Student: What is the target, and where does the binder sit?

Tutor: It is a globin from Luteibacter. The site is largely helical, with several aspartates and some bordering loops.

Student: Here is the target: MNLSHQINEAFATRQMPELVADTSRPHISDREDAESVSHLSREKLDWSLLQKHADALYAMTPAAFRYYLPRFMVVAMEPSDITPLFVSPILQMLDAGPDESYWSDRFRHFWLGMTVAEYEAVKAWLVFMASSDDFGLDDIVLARCFDTVDLLCRAGDV

And the starting binder: MTPEERRRLKYEHWRRVKDAKDEYEREVRRVYRDGGDVEKARAEQKERFEAIKEKLEAEFEEALKQ

In silico complex, binder last:
Amino acid sequence: MNLSHQINEAFATRQMPELVADTSRPHISDREDAESVSHLSREKLDWSLLQKHADALYAMTPAAFRYYLPRFMVVAMEPSDITPLFVSPILQMLDAGPDESYWSDRFRHFWLGMTVAEYEAVKAWLVFMASSDDFGLDDIVLARCFDTVDLLCRAGDV
Amino acid sequence: MTPEERRRLKYEHWRRVKDAKDEYEREVRRVYRDGGDVEKARAEQKERFEAIKEKLEAEFEEALKQ
Repeated sequence: MNLSHQINEAFATRQMPELVADTSRPHISDREDAESVSHLSREKLDWSLLQKHADALYAMTPAAFRYYLPRFMVVAMEPSDITPLFVSPILQMLDAGPDESYWSDRFRHFWLGMTVAEYEAVKAWLVFMASSDDFGLDDIVLARCFDTVDLLCRAGDV
Repeated sequence: MTPEERRRLKYEHWRRVKDAKDEYEREVRRVYRDGGDVEKARAEQKERFEAIKEKLEAEFEEALKQ
């Protein structure tokens, strides 16, 4: 039972979209990062590329976000002497608060409507990231992110 | 104040603290992208964030008195 395999299997049906970068996003660095990864299929992204383009997820279309997300998660699990900087955008999105009425439209477009297998893969990944002090992550933030995924799963049930 | 107004104030405070922390992390990522000293940037941003958080906490406590 390999977590990388679980993540890849959960997201296997997500296809690389024609449009990756959302040029309406205000931060130039986000758009440049998304554009830099946009010409590569997700399996071509390695630790060095993701570290260099750590803000890419913020400027993706929802379809591109869901296609690339599993690769960001898998690569983040690689051993490293330094914190993978491309993890914090994922956590910042998922730290959305417990009151669903305040969730933004963009958050909903990115995260609602995933499959149970996809949400379970994200939760398993969060547990893995919490299990090692080497990542330098805040356990309280990770716990809130985990709770958000549970809420997303229940919101899809209705 | 109503329970709904109190809930909104709590959410707004939480959001302001979170936004400040998100900006701290974004600045660290920018420093790395530019080839700068990431450890120095983390220390500077952590200090700046803690000062902003303290100010936001005081503003939140004041808002609760109204």

Tutor: All structures and binding changes here are computed, not measured. Each candidate is compared with its parent, the best design so far.

Student: Is binding enhanced by R to M at position 29 with R to Y at position 33?

Tutor: No, predicted binding is greatly diminished. In the parent, both arginines form salt bridges with target D55, and binder R33 also pairs with target D33. The neutral replacements yield no reliable pose.

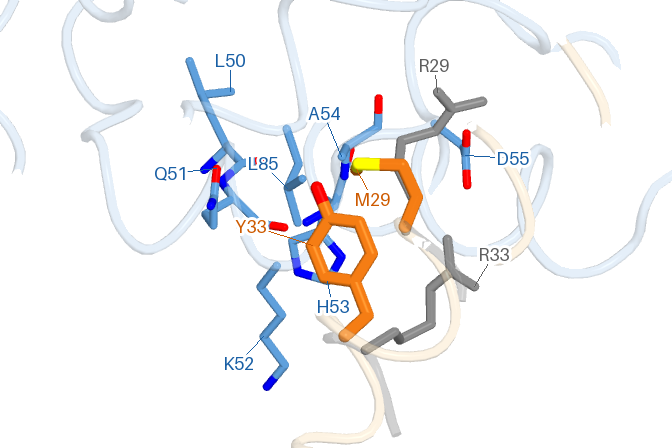
R to M at position 29 and R to Y at position 33, overlaid on the parent's pose near target D55 and L85, with old side chains gray, new ones orange and target residues blue. These views use one predicted model apiece and draw its polar contacts as dashes; the text goes by what most predictions agree on, which may be fewer bonds.

Student: Does E to R at position 25 with R to Y at position 29 raise, lower or preserve binding?

Tutor: It lowers predicted binding sharply, leaving the placement uncertain. Binder E25 only grazes the target, whereas R29 also hydrogen-bonds to target S88 and rests against A54, L85 and P89, making it the likelier loss.

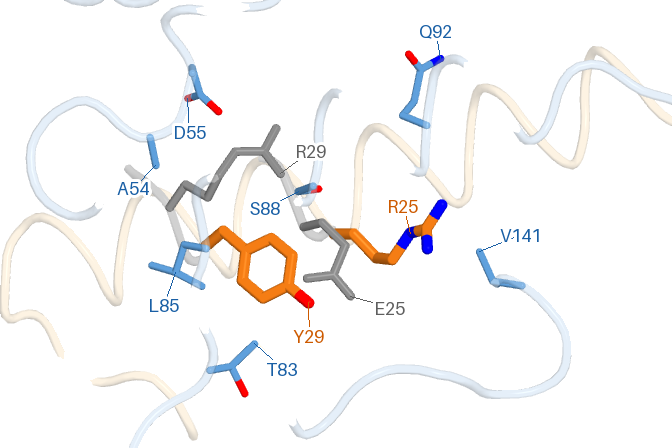
E to R at position 25 and R to Y at position 29, near target D55 and S88.

Student: Will R to L at position 26 with R to Q at position 33 bind worse?

Tutor: Yes, far worse in the model, with no dependable pose. Binder R26 pairs with target D30 and lies against H27 and Y58, so two charges facing aspartates disappear together.

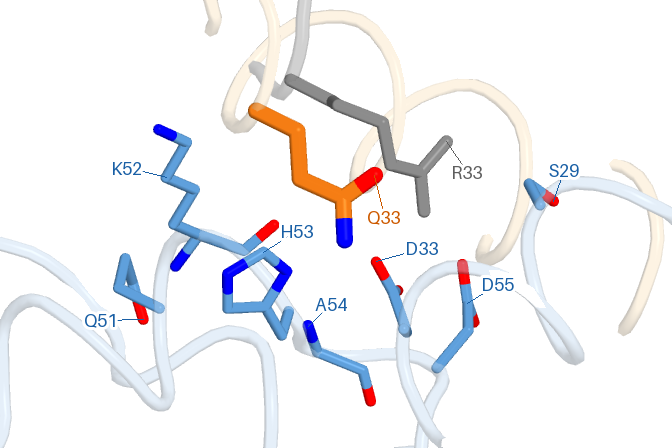
R to Q at position 33, overlaid on the parent's pose near target D33 and D55.

Student: Does Y to F at position 11 with R to L at position 33 hold the target more firmly?

Tutor: No, much less firmly, the model predicts, and no clear pose emerges. Phenylalanine could plausibly still lean on target Y102, but leucine cannot form salt bridges.

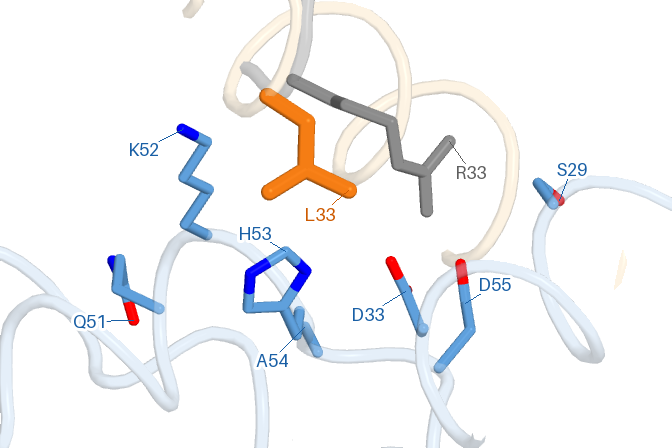
R to L at position 33, overlaid on the parent's pose near target D33 and D55.

Student: Is R to P at position 8 with R to P at position 42 likely to hurt?

Tutor: Yes, it is predicted to hurt. Binder position 8 loosens against target Y102, and position 42 loses its faint touch on T83 and L85. Proline may also distort both binder helices.

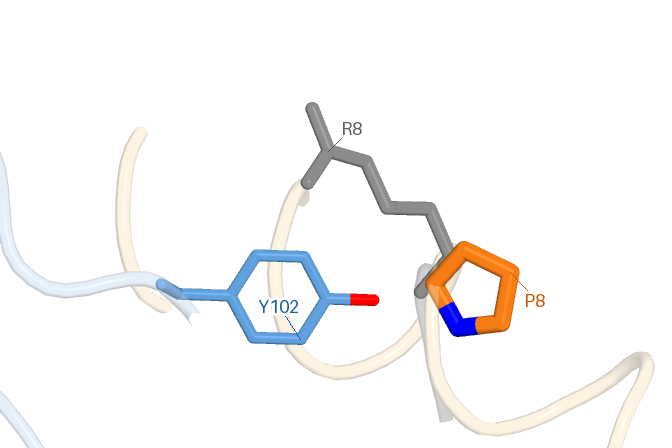
R to P at position 8, beside target Y102.

Student: Is binding enhanced by E to I at position 25 with R to E at position 33?

Tutor: No, computed binding is greatly diminished, with no trustworthy pose. Glutamate probably repels target D33 and D55, which arginine attracts.

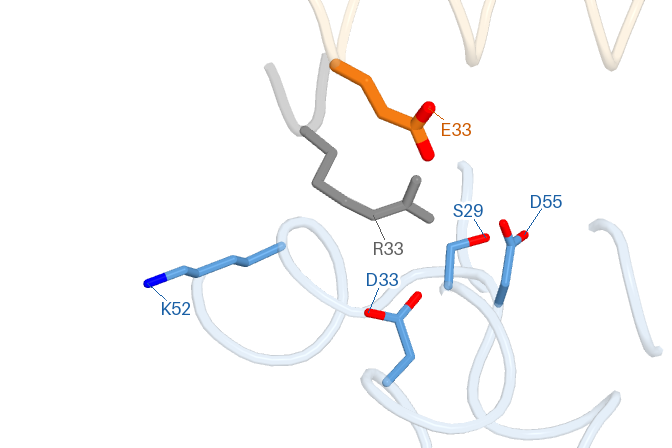
R to E at position 33, near target D33 and D55.

Student: What does K to R at position 18 with R to T at position 29 do to binding?

Tutor: It lowers predicted binding steeply, and the pose is unresolved. Arginine might retain binder K18's hydrogen bond to the target Q92 backbone, but short, neutral threonine cannot replace R29's salt bridge.

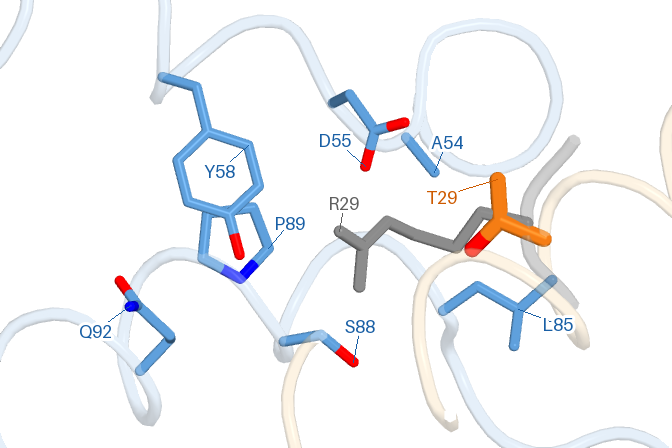
R to T at position 29, near target D55, S88 and P89.

Student: Will D to E at position 22 with R to K at position 33 bind worse?

Tutor: No, better by prediction, so this becomes the parent. Binder K33 keeps both salt bridges. The longer E22 still touches target Q92 and now packs against and hydrogen-bonds to Y58. That may outweigh its proximity to negative target D55 and binder K21's lost bridge to D138, though neither mutation is tested alone.

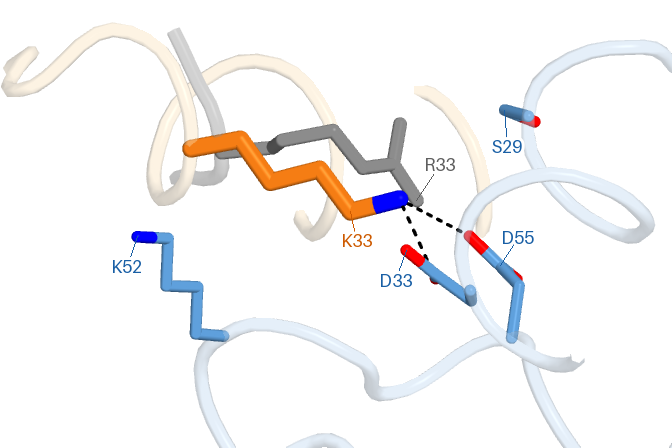
R to K at position 33, near target D33 and D55.

Student: Does K to R at position 18 with R to N at position 29 grip more firmly?

Tutor: No, far less firmly in the model. Binder R18 still hydrogen-bonds to target Q92 but leaves D95. Asparagine reduces R29's whole network to a hydrogen bond with target D55.

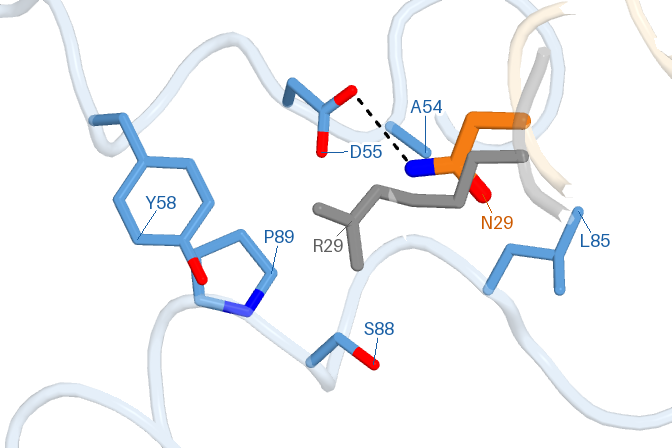
R to N at position 29, near target D55 and S88.

Student: Is V to L at position 28 with R to Y at position 29 likely to hurt?

Tutor: Yes, the expected damage is large. Binder position 28 still just brushes target L85. Tyrosine hydrogen-bonds to target D33 and the K52 and A54 backbone, but the salt bridge is gone and binder E22 loses target Y58. Hydrogen bonds seem a poor substitute for charge here.

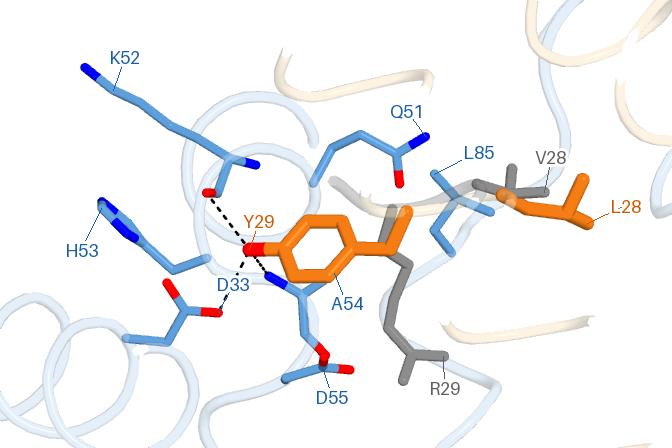
V to L at position 28 and R to Y at position 29, near target D33, D55 and L85.

Student: Is binding enhanced by P to E at position 3 with W to H at position 14?

Tutor: Yes, predicted binding is enhanced, and both mutations carry forward. Tryptophan lies against target D95, A96 and G97; the smaller, polar histidine hydrogen-bonds to D95 and touches R144. Binder R7 gains a hydrogen bond to target S101. Position 3 makes no lasting contact, though an indirect contribution remains possible.

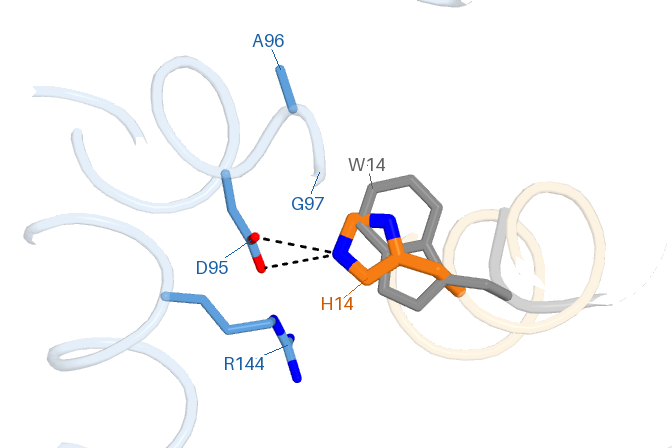
W to H at position 14, near target D95 and R144.

Student: How does E to N at position 25 with K to G at position 46 affect binding?

Tutor: It roughly preserves predicted binding, so the parent stays. Asparagine rests on target S88 as glutamate does, and binder position 46 remains off the interface.

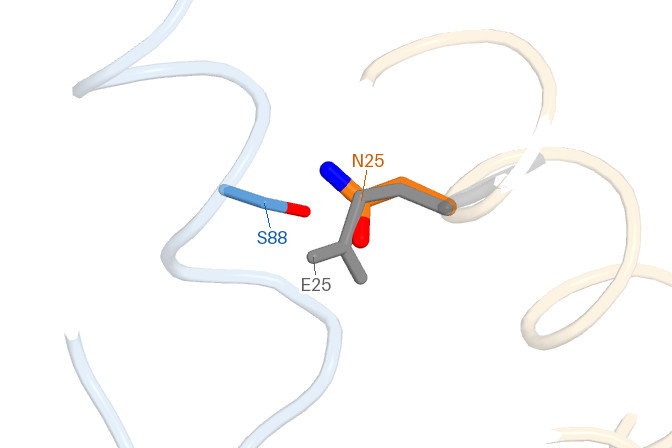
E to N at position 25, beside target S88.

Student: Will Y to K at position 32 with R to K at position 42 bind worse?

Tutor: Yes, far worse by prediction. Binder K32 still meets target Q51 and L85, but perhaps covers them less well than a ring. K42 makes no lasting contact, and binder R26 loses a salt bridge it has in this parent, to target D55.

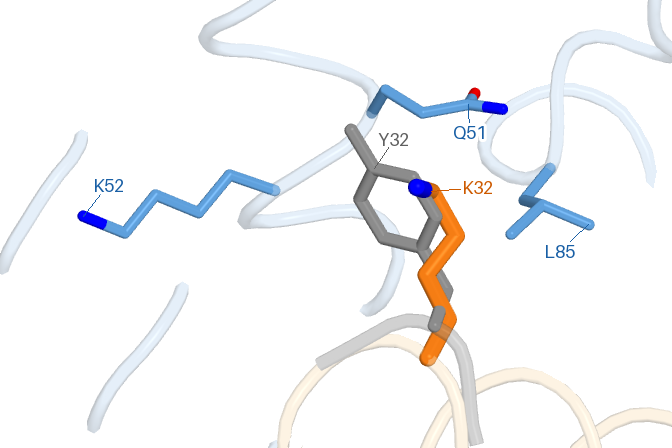
Y to K at position 32, near target Q51 and L85.

Student: Does Y to H at position 11 with R to K at position 42 bind more firmly?

Tutor: No, about as firmly in the model. Histidine keeps a ring against target Y102, and lysine hydrogen-bonds to T83. Since binder K42 is tolerated here, the previous drop probably comes from position 32.

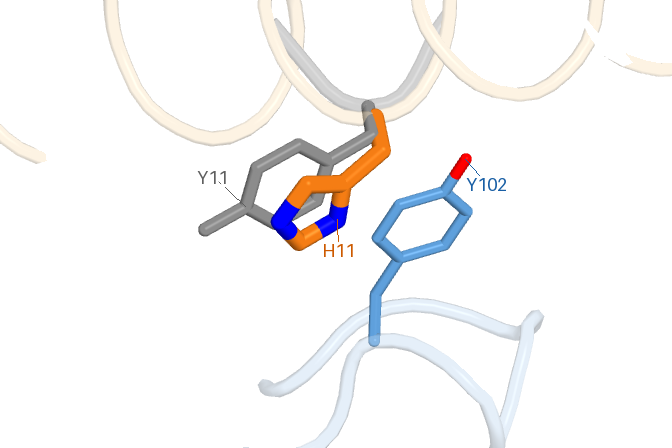
Y to H at position 11, beside target Y102.

Student: Is R to M at position 26 with R to L at position 42 likely to hurt?

Tutor: Yes, severely, according to the prediction, which finds no convincing pose. Binder R42 is peripheral, so losing R26's bridges to target D30 and D55 is the likelier cause.

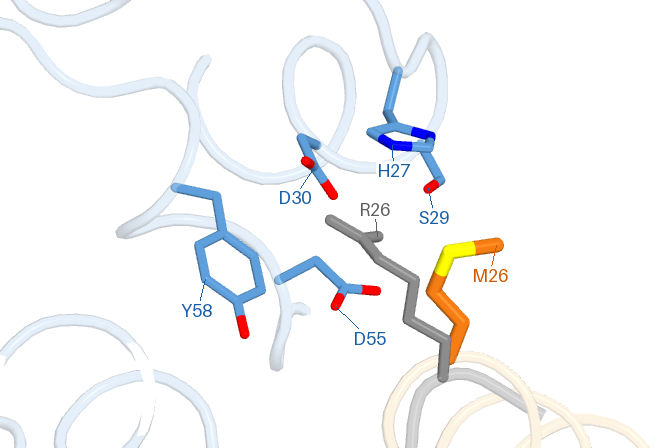
R to M at position 26, overlaid on the parent's pose near target D30, D55 and Y58.

Student: Is binding enhanced by R to K at position 8 with Y to F at position 32?

Tutor: No, it is predicted to be essentially unaltered. Binder position 8 still skims target Y102, and phenylalanine keeps tyrosine's contacts with Q51 and L85, suggesting the hydroxyl is dispensable.

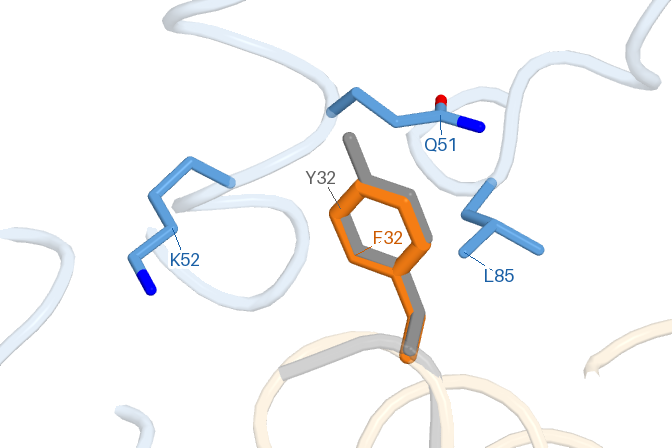
Y to F at position 32, near target Q51 and L85.

Student: Does K to D at position 18 with R to M at position 42 raise, lower or preserve binding?

Tutor: It lowers computed binding greatly. Binder D18 pairs with target R144, but loses the hydrogen bond to Q92 and sits near D95, which probably repels it. Binder K33 also loses target D55, while M42 only grazes T83.

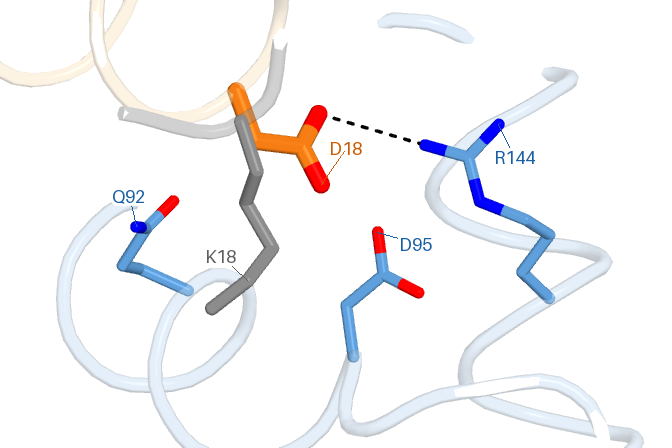
K to D at position 18, near target Q92, D95 and R144.

Student: Will E to D at position 25 with Y to F at position 32 bind worse?

Tutor: No, about equally in the model. The shorter aspartate scarcely reaches target S88, while phenylalanine again covers Q51 and L85.

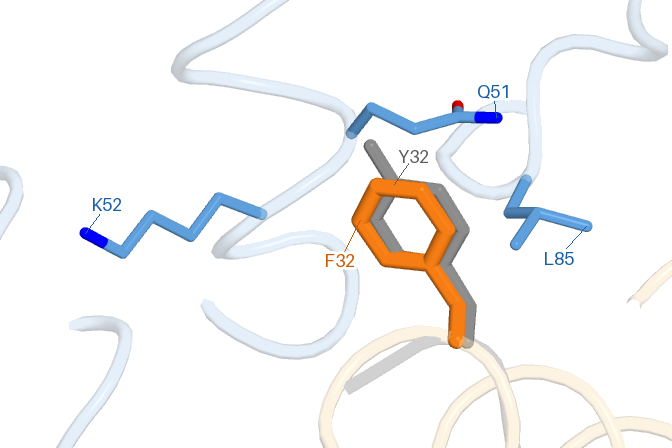
Y to F at position 32, beside target Q51 and L85.

Student: Which design is best overall?

Tutor: The parent carrying E3, H14, E22 and K33, predicted to bind far better than the start: MTEEERRRLKYEHHRRVKDAKEEYEREVRRVYKDGGDVEKARAEQKERFEAIKEKLEAEFEEALKQ

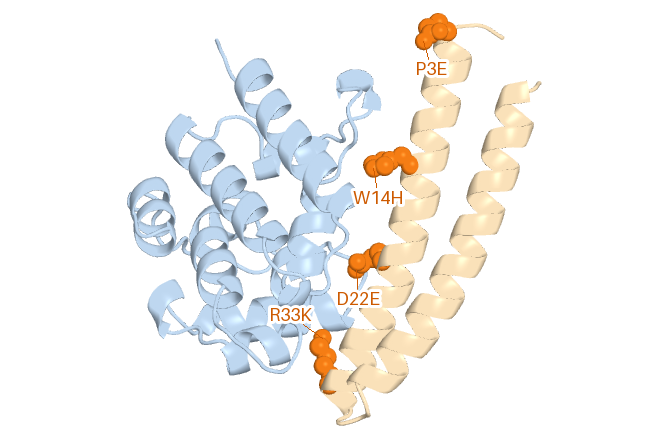
The final complex, with the target pale blue, the binder pale orange and the mutated side chains as orange spheres.

Student: What does this target want from a binder?

Tutor: The predictions favor a first helix presenting long, positive side chains to the target's aspartates: R26 to D30 and D55, R29 to D55, and lysine or arginine at 33 to D33 and D55. They also favor binder K18 by target Q92, E22 reaching Y58, H14 meeting D95, and rings at 11 and 32 against Y102 and L85 respectively. Binder position 25 accepts several polar side chains.

They argue against removing the charge at 26, 29 or 33, acids at 18 or 33, lysine at 32, and prolines within the helices. Because the mutations come in pairs, each single-position preference remains an inference.